# Substitutions in a minibinder against a bacterial RNase H domain

The target is a bacterial RNase H type-1 domain-containing protein.

Target sequence: MRFFLFTDGASRGNPGPAAAGVILKDEKGQIIMEGSQFLGRMTNNEAEYRALLFGLNKAQDPVRGGELVILMDSELVISQLRGVYKIKAPHLRELLTEVKVKERAFPKVFYKLIPREKNAQADALANEALDKR

Starting binder sequence: SEKLEEIKRQFREVIAIDKDLNKEKDPVKALAGHRKLRKKALAAIKTVENYLKDPDLPKGIRKQMEQFLELLQDDLAAADKAIKKLERSGGNQ

The two are predicted to dock like this:
């Protein structure tokens, strides 16, 4: 079985108040899980990784043994996850390492770049968390 | 957007230099390579900072440019550290 995890990290300022928005869908496009979380103050890059970690943690039980397609609208972050670019900052390297460890909870993980318009639901969840702060 | 593609092009140049440096064992060539990387990273930072002055920059494009800026600043800092280390080692020889 294959599942689709949409993640978005939003921040207001760079750095600034940040939040995660995540949505997990099945193969039919049905929403299985959605969530949001205020992350505190951080950069756009940090927020993207924290949102991905939040999504992976919430997806682990619903997906259990299934394949995971992760959909994000940041070409830069996708390139880092695919190993195309070496991260220099220690705290971002630590976040990448945490993601790679969490990936092992799933038999197969794929990263797919999508247009920002296709990630609108995850973006809306992140912004709702920012608005409620 | 043309502005974002220009930043990606400059970032790819920085990446290419960094990959060559990972293979370089000659400290003289390594020092020159880090100085070249520093120069390219700084130029890219100035380009991004200039583009970010535009208040009408689309939100998604601004987010991506801010992400590139952070990584370029990390590359600049790493190059500065490597240059200082190599200059210190060369000064003992």

Every structure described here, like every gain, loss or lack of change in binding, is computed rather than measured.

## 1. A16E+D18Y

Following A16E+D18Y, the binder is predicted to bind more weakly than the starting sequence, which remains the working design. In the binder's first helix, A16 has no steady target contact, while D18 forms a salt bridge with target K88. Tyrosine cannot supply that charge, a plausible cause, but the variant has no reliable pose and the two effects are not separated.

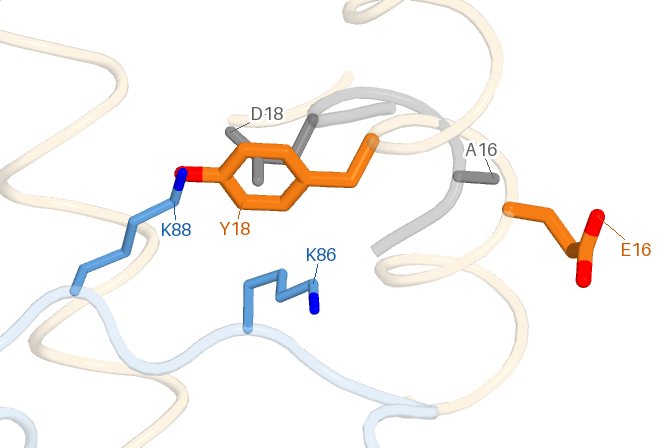
D18Y and A16E with target K86 and K88, showing old side chains in gray, new ones in orange and target residues in blue. Dashes in these pictures mark polar contacts in a single prediction; the discussion ignores those that don't recur across predictions.

## 2. A16E+A78E

Predicted binding by the A16E+A78E variant resembles that of the working design, and neither substitution is kept. Binder position 16 still has no steady partner. In the third helix, glutamate 78 rests against target K88, which alanine only grazes, yet no salt bridge appears. The tolerance of A16E here points toward D18Y as the liability in design 1.

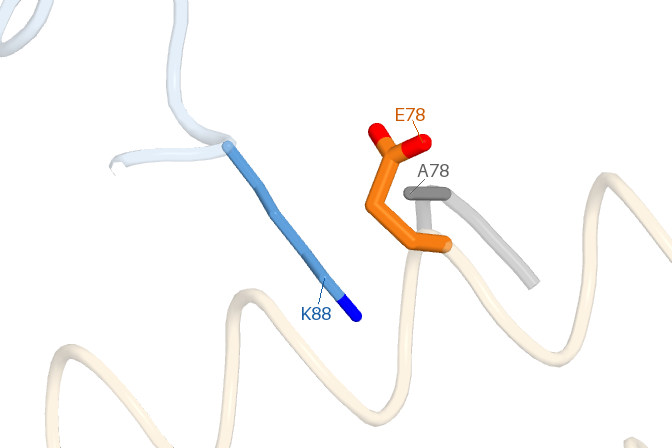
A78E beside target K88.

## 3. A78E

With A78E alone, the binder is expected to bind much as before, and the working design stands. Glutamate, like alanine, only brushes target K88. Placing opposite charges near each other does not ensure a useful pair, perhaps because exposed charges are already well satisfied by water.

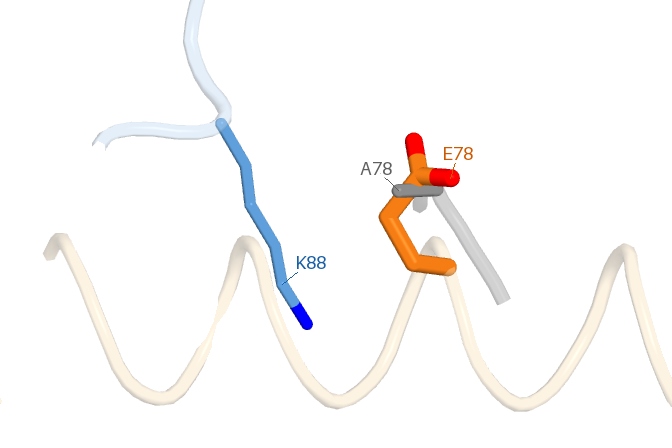
A78E and target K88.

## 4. K25M+Q64N

Following K25M+Q64N, modelled binding weakens. Binder K25 lies in a loop without steady target contact, and Q64, in the third helix, just reaches target E75. These sparse contacts do not explain the loss, and the variant's placement is uncertain.

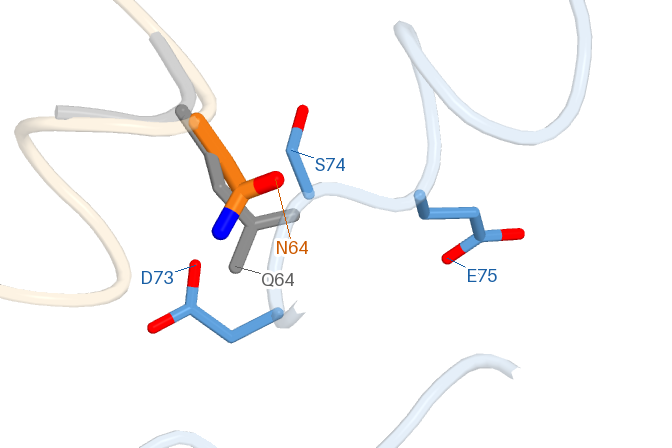
Q64N with target D73, S74 and E75.

## 5. Q67N

Predicted binding by the Q67N variant falls far below that of the working design. Binder Q67, in the third helix, lies against target N44 and N45, hydrogen-bonds to target S74, and bonds through its backbone to N45. Asparagine keeps the amide but is one methylene shorter. Lost reach is a likely cause, although no dependable pose confirms it.

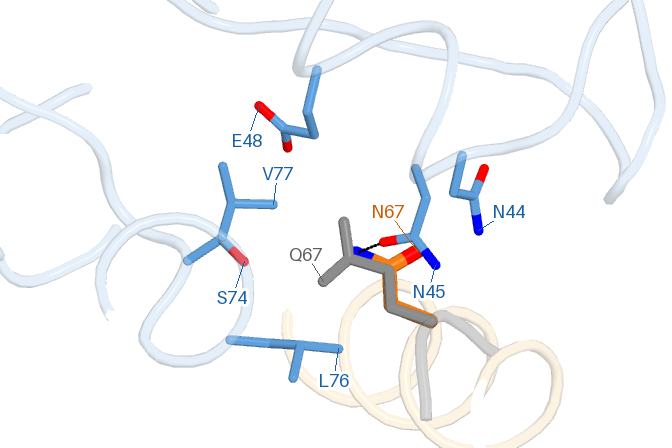
Q67N among target N44, N45, S74 and L76.

## 6. E70T

With E70T, the binder is expected to hold the target less tightly. Binder E70, a turn beyond Q67, lies against target T43 and N45 and hydrogen-bonds to both. The variant cannot be placed reliably, but short, β-branched threonine may both miss these partners and suit the helix poorly.

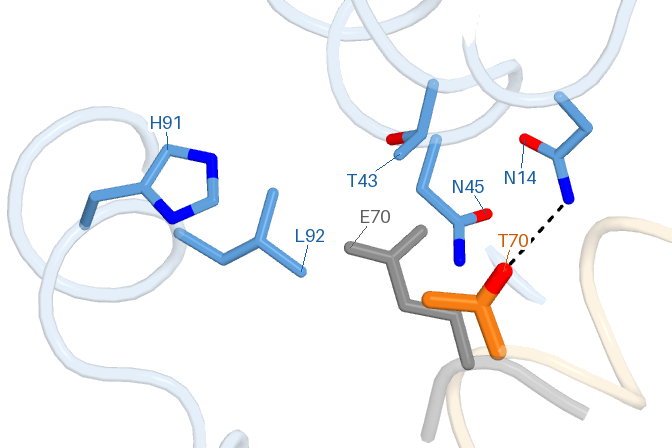
E70T with target N14, T43 and N45.

## 7. K8N

Following K8N, the binder is predicted to bind more weakly. Binder K8, in the first helix, forms a salt bridge with target E75. Asparagine has neither the charge nor the length of lysine, so that pairing is presumably lost, though the new arrangement is unresolved.

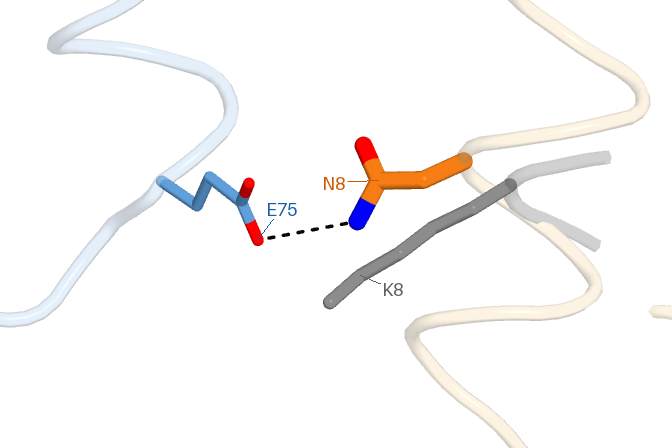
K8N beside target E75.

## 8. Q67N+D74E

Computed binding by the Q67N+D74E variant trails that of the working design by a wide margin. Binder D74, in the third helix, only skims target K88, A89 and L92, and no trustworthy pose emerges for the variant. Lengthening this peripheral acid evidently fails to make up for shortening Q67.

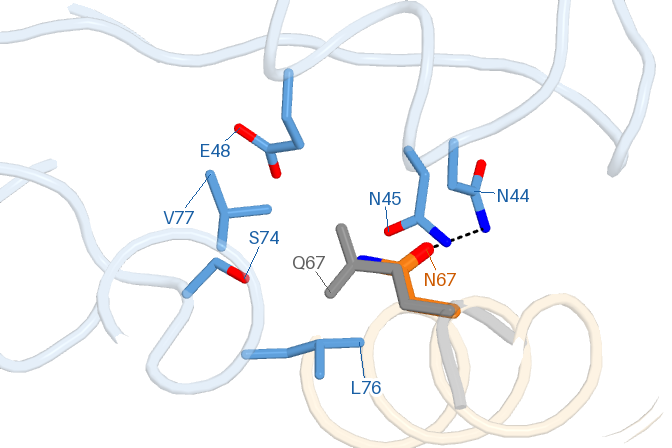
Q67N with target N44, N45, E48 and S74.

## 9. K63D

With K63D, weaker binding is expected. Binder K63, in the third helix, forms salt bridges with target D8 and E48 and a hydrogen bond to the backbone of target G9, despite the like charge of target R116 nearby. The variant's contacts are uncertain, but reversing the charge should forfeit both bridges with nothing to compensate.

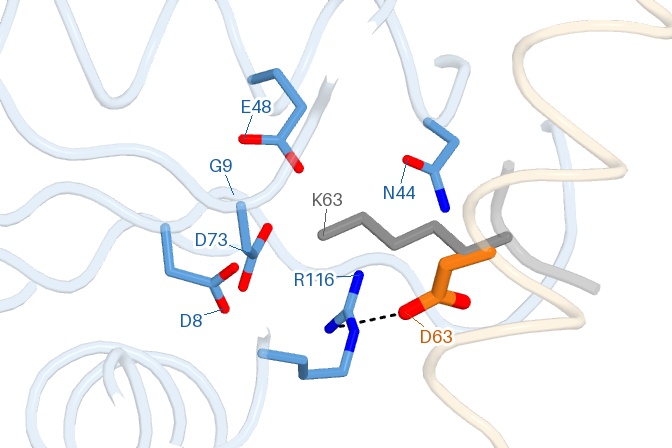
K63D among target D8, G9, E48 and R116.

## 10. K63D+L71E

Following K63D+L71E, the binder is predicted to bind about as strongly as before, and the pair is not adopted. Binder D63 loses the lysine's bridges and only grazes target N44 and R116. Two turns along, E71 keeps leucine's contact with target L76, adds target Y85 and hydrogen-bonds to target Q80. Binder R12 also gains a salt bridge with target E75. Comparison with design 9 suggests that L71E offsets the cost of K63D.

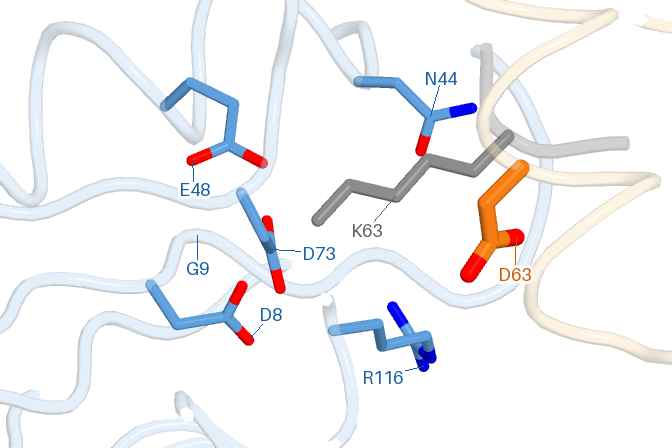
K63D with target D8, N44, E48 and R116.

## 11. Q64N+L71G

Predicted binding by the Q64N+L71G variant far surpasses that of the working design, and both substitutions are carried forward. Binder position 71 gives up its side-chain contact with target L76 and makes a backbone hydrogen bond to target Y85. Position 64 shifts its light touch from target E75 to D73. Elsewhere, binder R12 pairs with target E75, binder Q67 hydrogen-bonds to target E48, and binder D75 meets target Y85, while binder K63 loses its packing against E48.

Glycine usually destabilizes a helix, but removing leucine's bulk may let this one settle closer. Design 4 makes Q64N the less likely source of the gain, although neither substitution is tested alone.

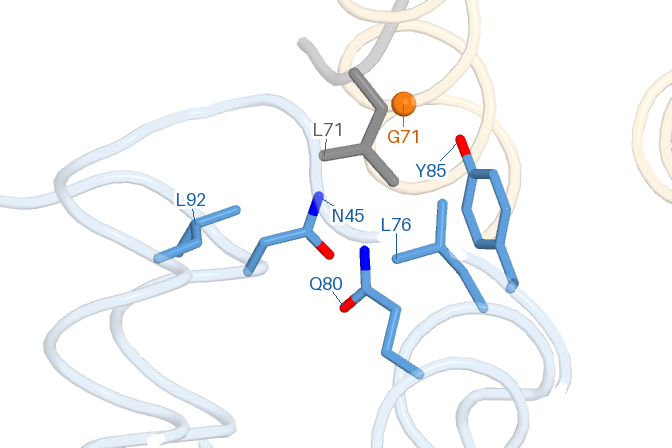
L71G with target L76, Q80 and Y85.

## 12. K25M+Q67N

With K25M+Q67N, the binder is expected to bind less tightly than the new working design. Binder position 25 remains without a steady partner. N67 keeps its bonds to target N45 and S74 and meets target L76, but loses target N44 and E48. Other contacts reshuffle: binder K63 gains a salt bridge to target D73, while those from binder R12 to target E75 and binder D75 to target K88 disappear.

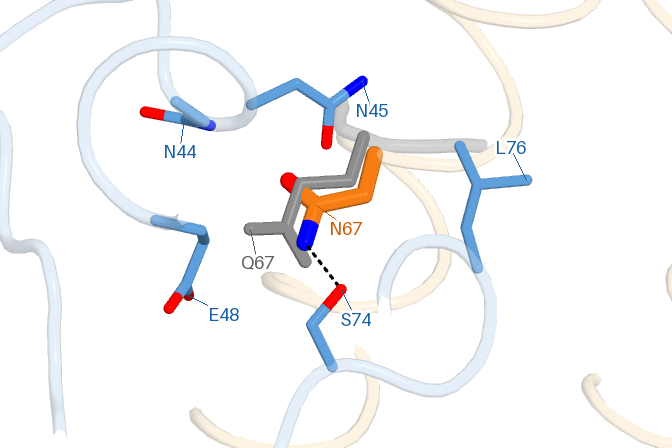
Q67N among target N44, N45, E48, S74 and L76.

## 13. Q67N

Following Q67N alone, modelled binding again weakens. Asparagine retains target N45 and S74 but no longer reaches N44 or E48. The loss therefore does not require K25M, which supports the inference that position 67 needs reach as well as polarity.

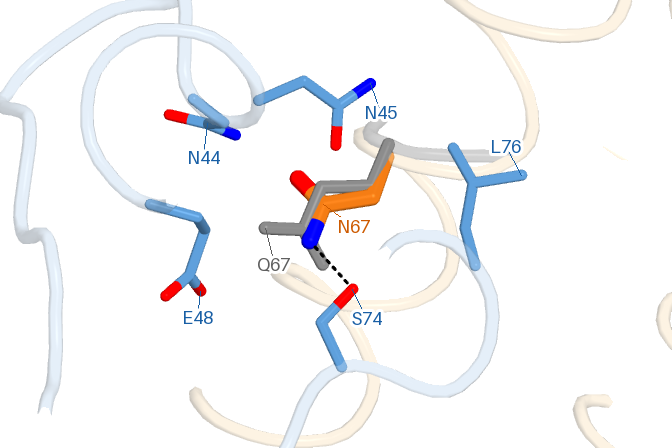
Q67N beside target N44, N45, E48 and S74.

## 14. D18Y

Predicted binding by the D18Y variant falls far short of the working design's. The salt bridge to target K88 vanishes, tyrosine finds no steady partner, and the binder sits differently on the target. That charge pair probably helps to fix the binder's orientation.

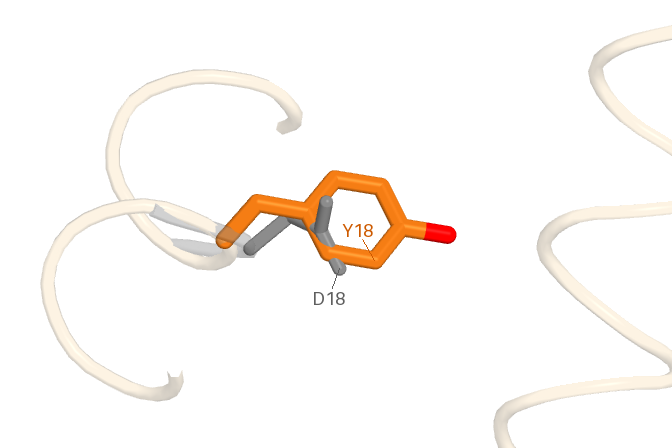
D18Y, with the old binder laid onto the new pose and no target residue near enough to draw.

## 15. D18Y+Q67N

With D18Y+Q67N, much weaker binding is expected. The binder again shifts position: Y18 merely brushes target K112 in place of the bridge to K88, and N67 has no steady contact. Two individually unfavorable substitutions show no sign of rescuing each other.

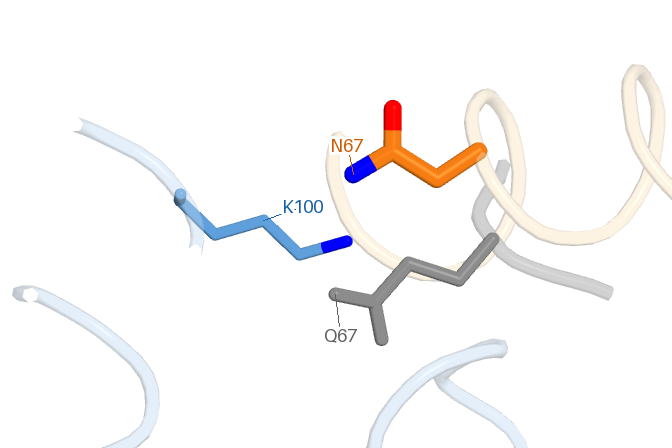
Q67N with target K100, the old binder laid onto the new pose.

## 16. G90E

Following G90E, predicted binding is about unchanged, and the substitution is not kept. Binder position 90, near the end of the third helix, has no steady target contact as either residue, so the added charge apparently has nothing to act on.

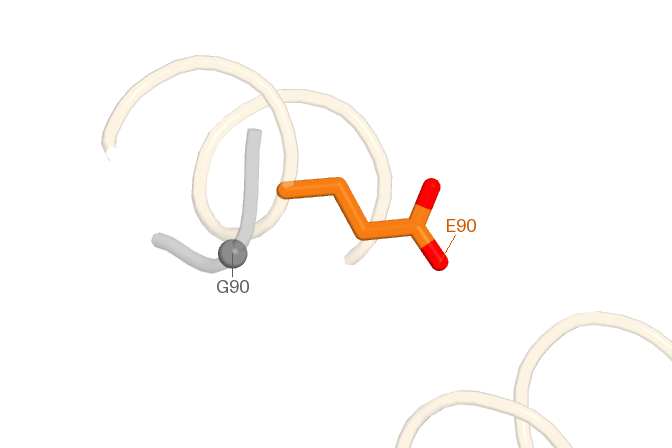
G90E, with no target residue close enough to show.

## 17. E70N

Computed binding by the E70N variant resembles that of the working design, which keeps E70. Asparagine trades glutamate's contacts with target T43 and N45 for a hydrogen bond to target N14. This polar patch seems to offer alternative partners. The contrast with E70T may reflect side-chain shape, though the two are tested in different backgrounds.

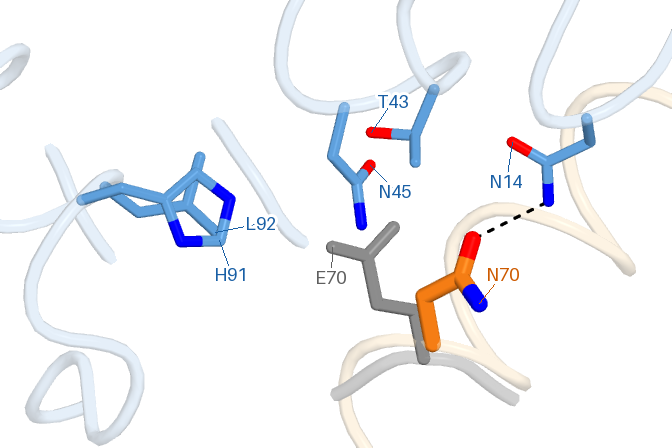
E70N with target N14, T43 and N45.

## 18. Q67H

With Q67H, the binder is expected to bind more tightly, and this becomes the working design. Histidine preserves glutamine's contacts with target N44, N45 and S74 and adds a hydrogen bond to N45. It loses the hydrogen bond to target E48 but lies against both E48 and L76. The ring plausibly combines hydrogen bonding with a broader surface, filling a site that asparagine cannot span.

Elsewhere, binder R12 leaves target E75 for Y85, which binder I15 releases. Binder K59 meets target R116, and binder K63 settles against target D73 while losing its bond to target G9.

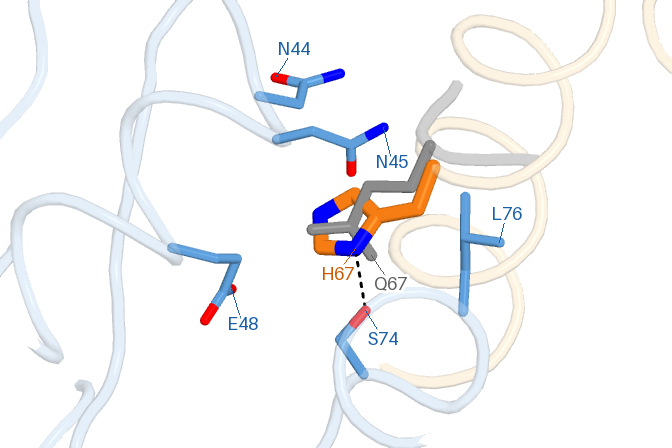
Q67H among target N44, N45, E48, S74 and L76.

## 19. F11E

Following F11E, the binder is predicted to bind more weakly. Binder F11, in the first helix, covers target L76 and Y85, whereas glutamate retains only Y85. Binder H67 also loses L76, although binder I15 regains Y85. A carboxylate is probably a poor replacement for an aromatic ring on this largely nonpolar patch.

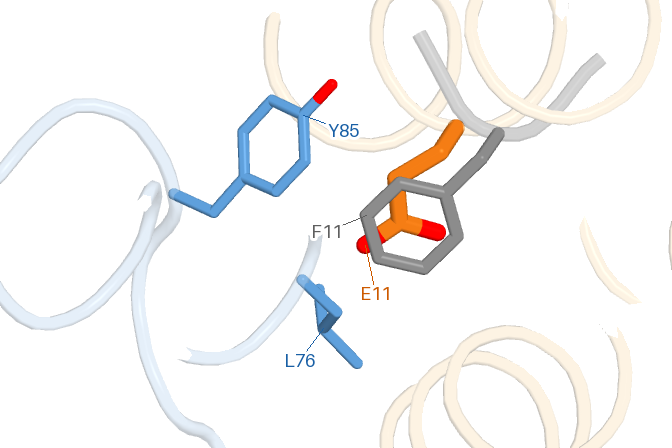
F11E with target L76 and Y85.

## What the predictions favor

The best design overall is design 18, which carries Q64N+Q67H+L71G and is predicted to bind far more strongly than the start, with a confidently modelled interface.

Final binder sequence: SEKLEEIKRQFREVIAIDKDLNKEKDPVKALAGHRKLRKKALAAIKTVENYLKDPDLPKGIRKNMEHFLEGLQDDLAAADKAIKKLERSGGNQ

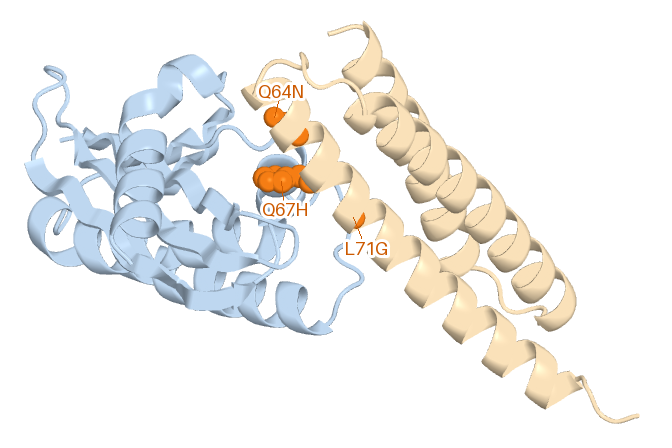
The final complex, with the target in pale blue, the binder in pale orange and side chains that differ from the start as orange spheres.

Along the binder's third helix, the predictions favor a polar side chain at position 67 large enough to span target N44, N45, E48 and S74, with histidine ahead of glutamine. They favor glycine at 71 together with asparagine at 64, which in the final model hydrogen-bonds to the backbone of target D73 and E75. Lysine at 63 suits the acidic cluster of target D8, E48 and D73, and position 70 accepts glutamate or asparagine as a hydrogen-bonding partner.

On the first helix, they favor an aromatic residue at 11 against target L76 and Y85, flanked by a positive charge at 8 for target E75 and a negative one at 18 for target K88.

They disfavor shortening residue 67, threonine at 70, an acid at 11, and removing the salt bridges at 8, 18 or 63 without compensation. Extra glutamates at the peripheral binder positions 16, 78 and 90 bring no predicted benefit.